Designing a Minibinder for Synechococcus AIR Synthase

The binder covers a patch of Synechococcus AIR synthase made up of one face of a helix, the edge of a strand and several loops. It is a helical protein of 79 residues and meets this surface with its first two helices. Every structure and outcome here is a computational prediction, and none comes from an assay.

Target sequence: MARHAPFRITPQAAAELSRQAALTSRPGVASLELQPGRCQSRVLIIRAGVVVGEPMARTDGMTLWARQDTANQLESMHLDHHHDLRGGGFILRGPKDVQFCTCGVAFSRPSGDAGPGQ

Starting binder sequence: SEEEREELEVKRLALIMMIKYYIVRLKEVTKIYERYIERGGEDEEVFRMIIRELIKAVRELIELIRKLEAVIAELRRMQ

The two are predicted to dock like this:
């Protein structure tokens, strides 16, 4: 039974991670972590050149690592990167029922646990 | 030595990753230019910024390719 798409990254995000990881001792890897934000939101922390947890996504020679609980929370989402003439940043995107920050990589899921009330 | 080979292999990978970055960057700047033209293409400051970004990406890419060639040549001499 298919439930959700695994986490993925766009070529643009892979390119930026490649740039950052190339400045470390471990090109080709980055780790993802979620930290608490305001009002039950989660903030995505990306660490180029760091290996923590298990592989969760791979594209364009970049391997993303994360602990399983982080990978579970990122299910059906993807990481993009936008770099216009004035600067850039990572953008986290995903299902329409998840509230994403327009300026960064934070999100919150609907507060009413999908659990059955019972 | 084995340590020297390993350091060169890490450098080769880093150069390849950086080259991939600038290839994607060139594609992104090209899309910015297309949007600029669609909007009339009249803002001179925006045009200069686009040209500057294109020139920067091309210069960086050329230098990275040159460095990659040198690293590959050194690795072959160590075989």
């Amino acid at each position: 039974m298919a439930r959700h798409a695994p986490f993925r990254i766009t070529p643009q995000a892979a390119a930026e991670l490649s740039r950052q990881a190339a400045l470390t001792s471990r090109p080709g890897v980055a780790s993802l972590e979620l930290q608490p934000g305001r009002c039950q939101s989660r903030v995505l922390i990306i660490r180029a050149g760091v290996v923590v947890g298990e592989p969760m996504a791979r594209t364009d020679g970049m391997t993303l690592w994360a602990r399983q609980d982080t990978a579970n929370q990122l299910e059906s989402m993807h990481l993009d990167h936008h770099h216009d003439l004035r600067g850039g940043g990572f953008i986290l995107r995903g299902p329409k029922d998840v509230q994403f920050c327009t300026c960064g990589v934070a999100f919150s899921r609907p507060s009413g646990d999908a659990g059955p009330g019972q | 030595s084995e340590e020297e080979r390993e350091e060169l292999e890490v450098k080769r990978l880093a150069l390849i990753m950086m080259i991939k970055y600038y290839i994607v960057r060139l594609k992104e700047v090209t899309k910015i230019y297309e949007r600029y033209i669609e909007r009339g293409g009249e803002d001179e400051e925006v045009f200069r910024m686009i040209i500057r970004e294109l020139i920067k990406a091309v210069r960086e890419l050329i230098e990275l390719i040159r460095k990659l060639e040198a690293v590959i040549a050194e690795l072959r001499r160590m075989q």

All mutations are in the binder. Each mutant is built from the best design so far and compared with it.

1. Q: Would Leu13 to Trp with Tyr21 to Leu be a step backward? A: Yes, predicted binding worsens sharply. In helix 1, Leu13 rests on target Pro27, while Tyr21 lies across target Ala15, Glu16 and Arg19. The mutant cannot be placed reliably on the target. Tryptophan may be too bulky, or leucine too small to replace the ring.

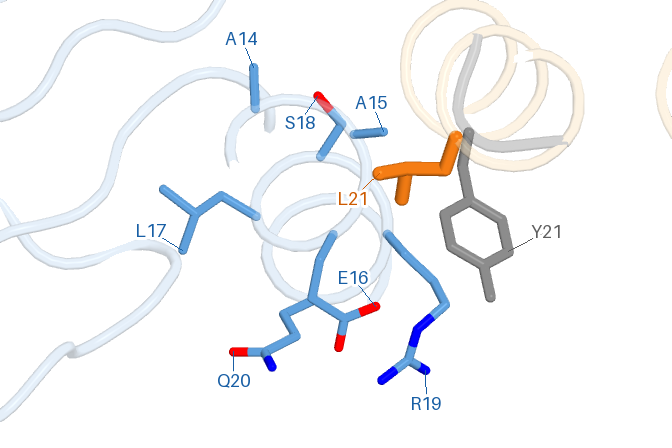
Tyr21 to Leu, overlaid on the earlier pose near target Ala15, Glu16 and Arg19, with the old side chain gray, the new one orange and target residues blue. Throughout, dashed lines are the polar contacts of just the one model drawn; a bond that most other predictions lack is treated as absent in the text.

2. Q: Up, down or flat: how does Lys31 to Glu with Glu53 to Ser affect binding? A: Far down, in the prediction. Lys31 only grazes target Gln12, and Glu53, in helix 2, only grazes target Leu85. Such light contacts do not explain why the mutant has no dependable binding position.

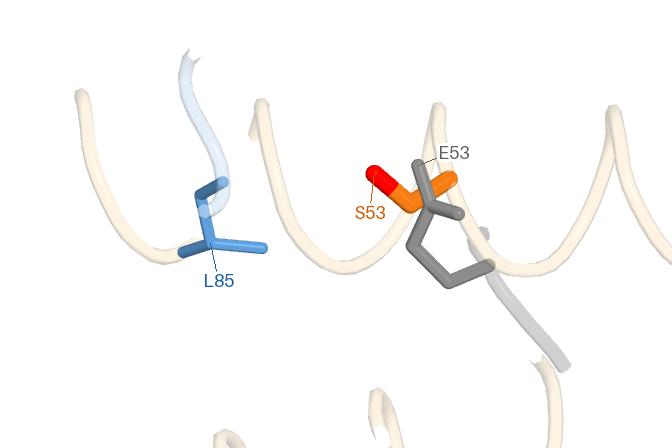
Glu53 to Ser beside target Leu85.

3. Q: Does Met17 to Phe with Met18 to Glu improve binding? A: No, modelled binding is much worse. Met17 touches target Ser18, and Met18 lies against target Arg19 and Ala22. The mutant's placement is uncertain. A rigid ring may crowd the target helix, or glutamate may put a charge where a nonpolar contact belongs.

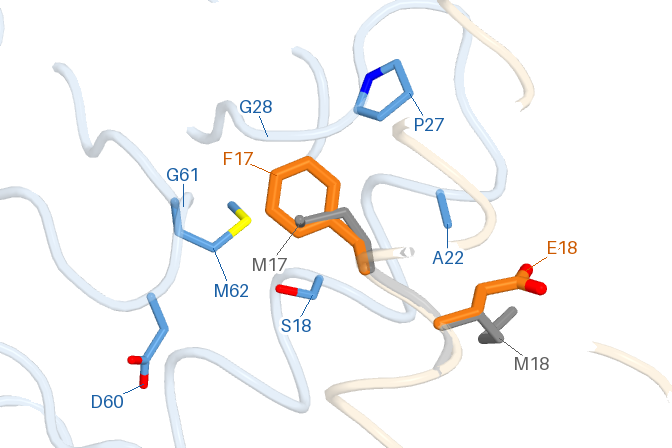
Met17 to Phe and Met18 to Glu, overlaid on the earlier pose near target Ser18 and Ala22.

4. Q: True or false: Leu13 to Met with Met49 to Ile changes binding very little. A: False; predicted binding deteriorates badly. Leu13 meets target Pro27 and Met49 meets target Leu85, but the mutant finds no clear fit. Both replacements remain hydrophobic, so shape may matter at one or both sites.

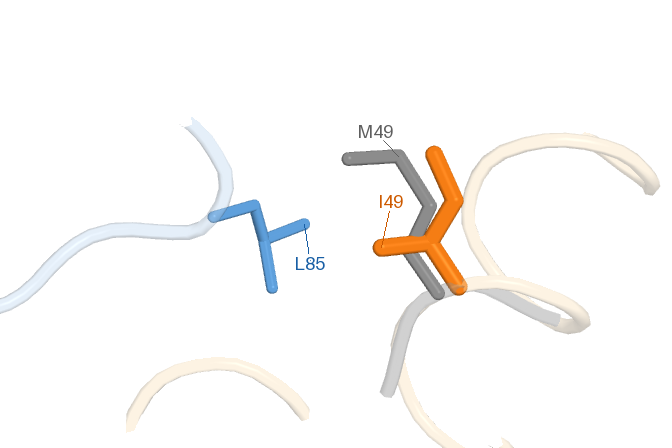
Met49 to Ile beside target Leu85.

5. Q: True or false: Lys20 to Arg with Lys31 to Arg weakens binding. A: False, it is predicted to strengthen it. Arg20 keeps lysine's hydrogen bond to the backbone of target Asp60 and also leans against that residue, while Arg31 still just brushes target Gln12. Arginine's broad, positive tip plausibly suits the acidic loop residue, though neither mutation is tested alone. Both are carried forward.

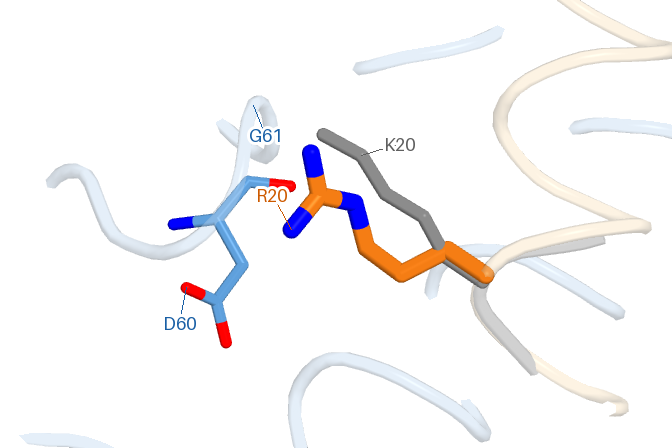
Lys20 to Arg beside target Asp60 and Gly61.

6. Q: Would Met17 to Gly with Glu53 to Thr be a step backward? A: No, it is a predicted step forward. Position 17 goes from resting on target Ser18 to scarcely reaching it, and position 53 still skims target Leu85. These contacts do not explain the gain, although removing a side chain might let helix 1 settle closer. Both mutations are kept.

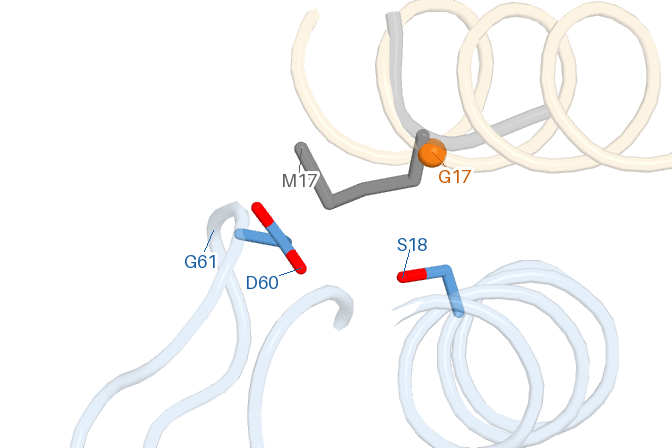
Met17 to Gly near target Ser18, Asp60 and Gly61.

7. Q: Up, down or flat: what does Ala14 to Met with Arg25 to Leu do to binding? A: Steeply down, as computed. Ala14 nestles against target Ala22 and Pro27. Arg25 lies on target His83 and hydrogen-bonds to the backbone of His83 and Asp84. No trustworthy complex emerges. Leucine's side chain cannot make those bonds, and methionine may overfill alanine's space.

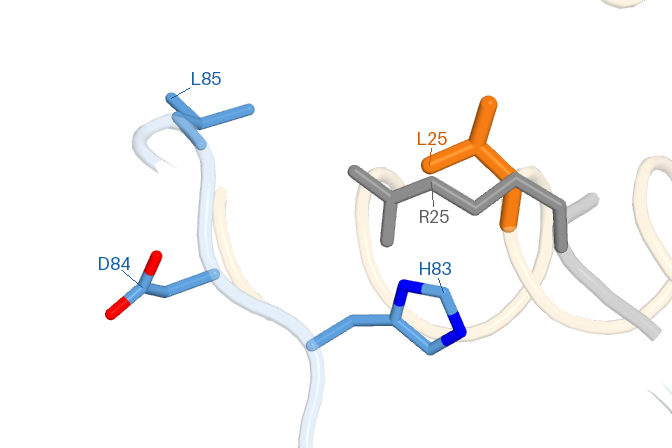
Arg25 to Leu near target His83, Asp84 and Leu85.

8. Q: Does Ala14 to Pro with Arg25 to Met improve binding? A: No, it is expected to be far worse, and the mutant's position is again unresolved. Proline can kink helix 1 where it meets target Ala22 and Pro27. Methionine is long, but lacks the groups arginine uses to bond with the target backbone. Either could be responsible.

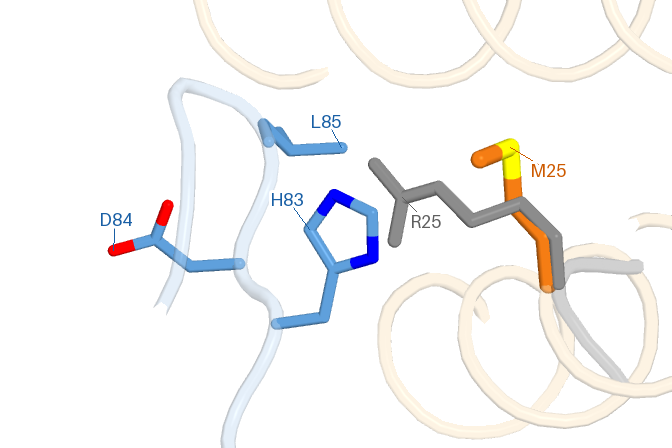
Arg25 to Met, overlaid on the earlier pose near target His83, Asp84 and Leu85.

9. Q: True or false: Arg31 to Gln with Glu45 to Lys changes binding very little. A: True, as modelled. Arg31's faint touch on target Gln12 and Glu45's salt bridge with target Arg86 both disappear, and neither replacement makes a lasting contact. The bridge appears dispensable, perhaps because water competes for exposed charges. The best design so far stands.

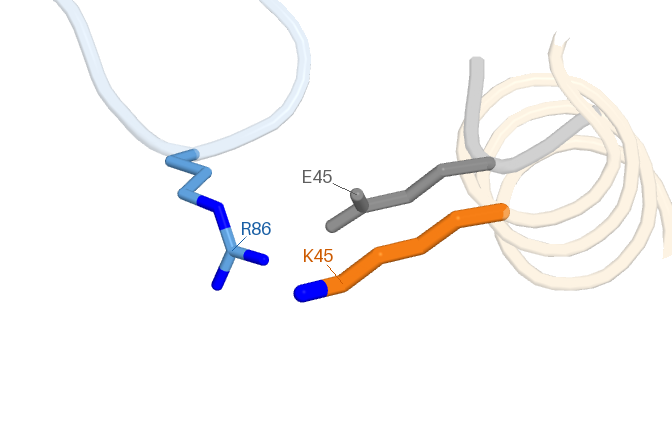
Glu45 to Lys near target Arg86.

10. Q: True or false: Tyr21 to Met with Arg25 to Tyr weakens binding. A: True, it is predicted to be much weaker. The mutant gives up the ring covering target Ala15 and Arg19, along with the arginine bonded to target His83 and Asp84, and has no convincing placement. Tyrosine can donate a hydrogen bond, but probably cannot mimic arginine's forked tip.

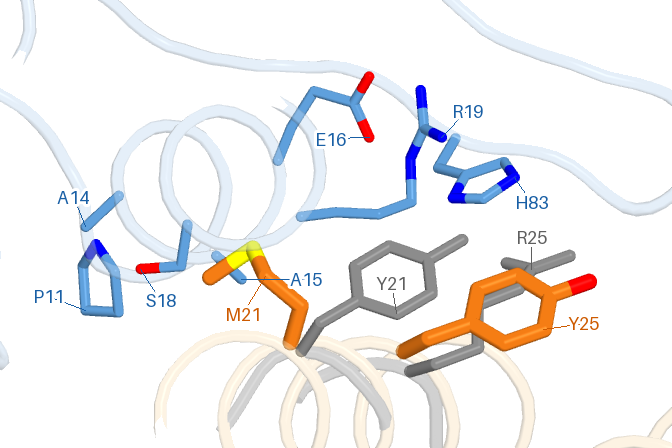
Tyr21 to Met and Arg25 to Tyr, overlaid on the earlier pose near target Ala15, Arg19 and His83.

11. Q: Would Val24 to Ile with Val46 to Glu be a step backward? A: No, the prediction is more like standing still. Ile24 meets target Gln12 and Ala15 just as valine does, and position 46 remains at the fringe of target Leu85. There seems to be room for an extra carbon at one site and a charge at the other. Neither is kept.

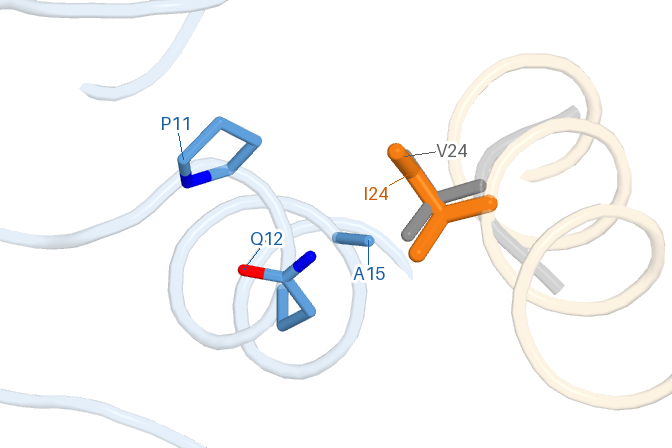
Val24 to Ile beside target Pro11, Gln12 and Ala15.

12. Q: Up, down or flat: how does Val10 to Leu with Ile50 to Val affect binding? A: Down by a wide margin, in the model. Leu10 retains the contact with target Pro27, but Val50 loses isoleucine's hold on target Leu85. Binder Arg25 also loses its bond to the backbone of target His83. The shorter side chain may loosen this whole end of the interface, though Leu10 could contribute.

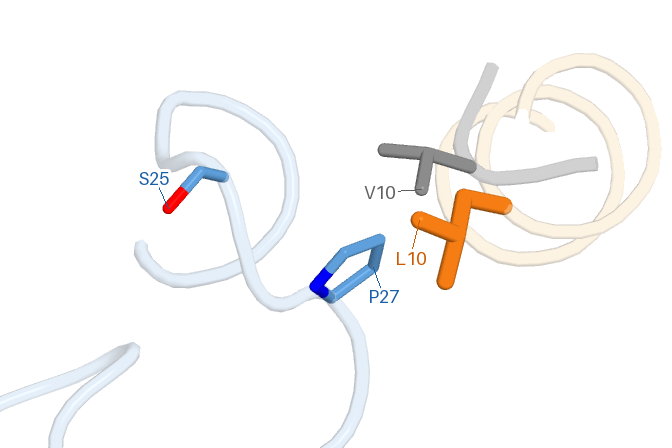
Val10 to Leu near target Ser25 and Pro27.

13. Q: Does Tyr21 to Glu with Met49 to Gln improve binding? A: No, computed binding falls drastically. Tyr21 covers target Ala15 and Arg19, and Met49 lies against target Leu85 and Arg86. The mutant has no well-defined place on the target. Although glutamate could in principle pair with Arg19, both replacements give up nonpolar surface that these sites probably need.

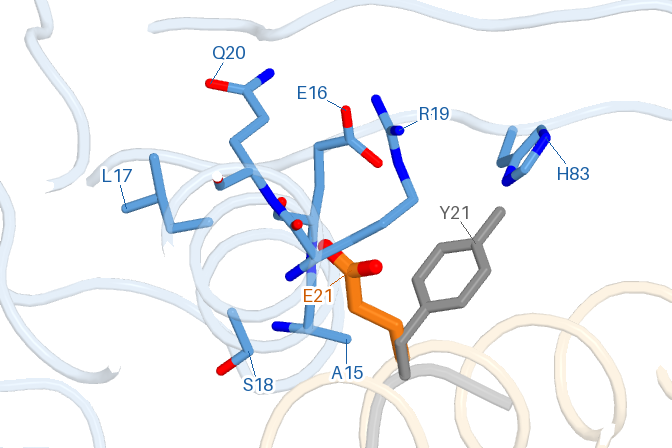
Tyr21 to Glu, overlaid on the earlier pose near target Ala15, Glu16 and Arg19.

14. Q: True or false: Leu13 to Ile with Glu28 to Asp changes binding very little. A: True, by prediction. Isoleucine, the same size as leucine, preserves the contact with target Pro27. The shorter Asp28 hardly reaches target Gln12, suggesting that glutamate's fuller contact adds little. Neither mutation is carried forward.

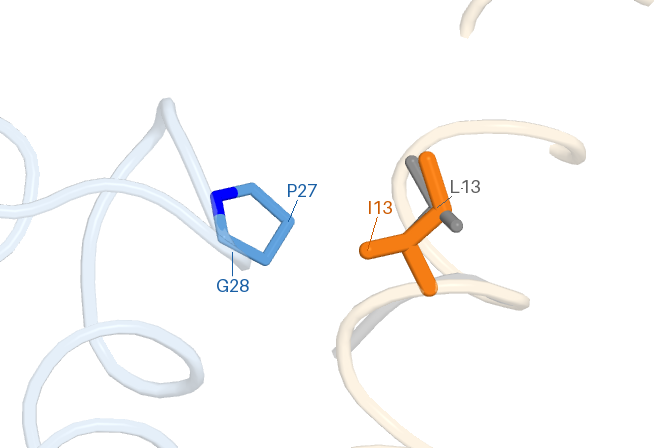
Leu13 to Ile beside target Pro27 and Gly28.

15. Q: True or false: Ala14 to Val with Gly17 to Ala weakens binding. A: True, modelled binding is far weaker. Ala14 sits against target Ala22 and Pro27, with Gly17 just touching target Ser18. Slightly enlarging both leaves no credible fit. Crowding at position 14 is the likelier cause, since the starting design accommodates methionine at 17, but the two are not separated.

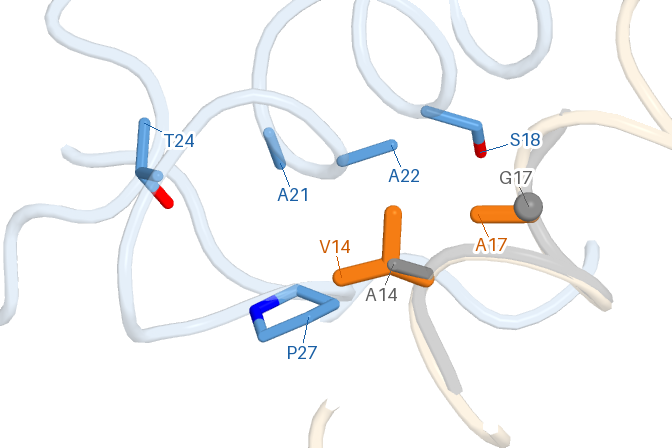
Ala14 to Val and Gly17 to Ala, overlaid on the earlier pose near target Ser18, Ala22 and Pro27.

16. Q: Would Val10 to Ile with Arg25 to His be a step backward? A: Yes, predicted binding worsens greatly. Ile10 still meets target Pro27, but His25 keeps none of arginine's contacts with target His83 and Asp84, probably because it is too short. Binder Met49 loses target Arg86, and binder Ile50 loses target Leu85. A new hydrogen bond from binder Glu28 to target Gln12 does not compensate.

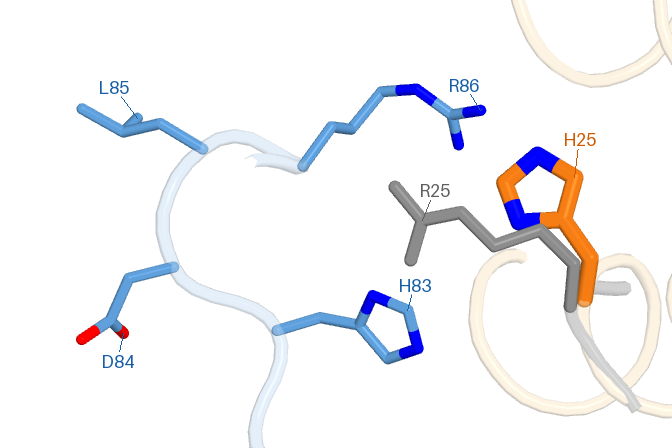
Arg25 to His near target His83, Asp84, Leu85 and Arg86.

17. Q: Up, down or flat: what does Ile32 to Val with Thr53 to Asn do to binding? A: Far down, as computed. Ile32 touches target Asp84 and Leu85, whereas valine reaches only Leu85, which position 53 still grazes. Binder Arg25 loses its backbone bond to target His83, and binder Met49 loses target Arg86. These contacts seem to support one another, though the blame cannot be pinned on one mutation.

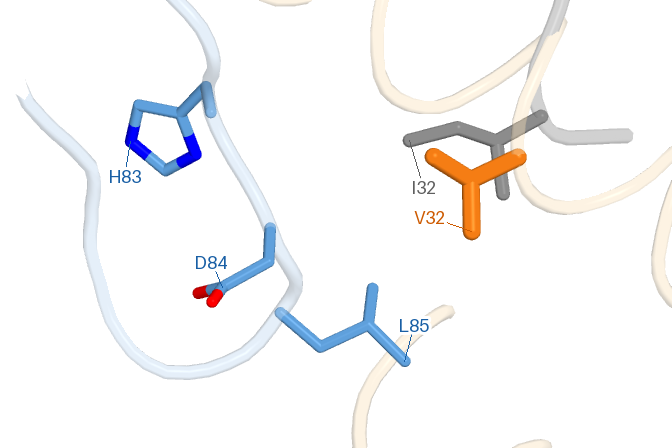
Ile32 to Val near target His83, Asp84 and Leu85.

The best design overall is mutant 6, which carries Met17 to Gly, Lys20 to Arg, Lys31 to Arg and Glu53 to Thr. It is predicted to bind far better than the start, with a confidently modelled interface.

Final binder sequence: SEEEREELEVKRLALIGMIRYYIVRLKEVTRIYERYIERGGEDEEVFRMIIRTLIKAVRELIELIRKLEAVIAELRRMQ

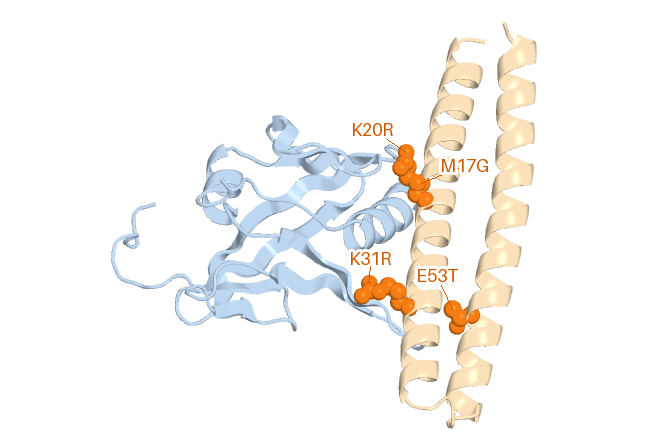
The final complex, with the target pale blue, the binder pale orange and the side chains that differ from the start as orange spheres.

What does this target want from a binder? Because the mutations come in pairs, preferences at single positions are inferences. Along the target's helix and Pro27, the predictions favor close nonpolar contact: Val10, leucine or isoleucine at 13, a small Ala14, Met18, an aromatic Tyr21, and valine or isoleucine at 24. Gly17 and an Arg20 resting against target Asp60 accompany the gains.

At the other end, they favor Arg25 hydrogen-bonding to the backbone of target His83 and Asp84, with hydrophobic Ile32, Met49 and Ile50 gathered around target Leu85. Binder positions 28, 45 and 46 look more forgiving, while the light contacts at 31 and 53 tolerate some combinations and not others.

The predictions argue against enlarging Ala14, replacing Tyr21 or Arg25, and shortening the side chains that enclose target Leu85 or making them polar.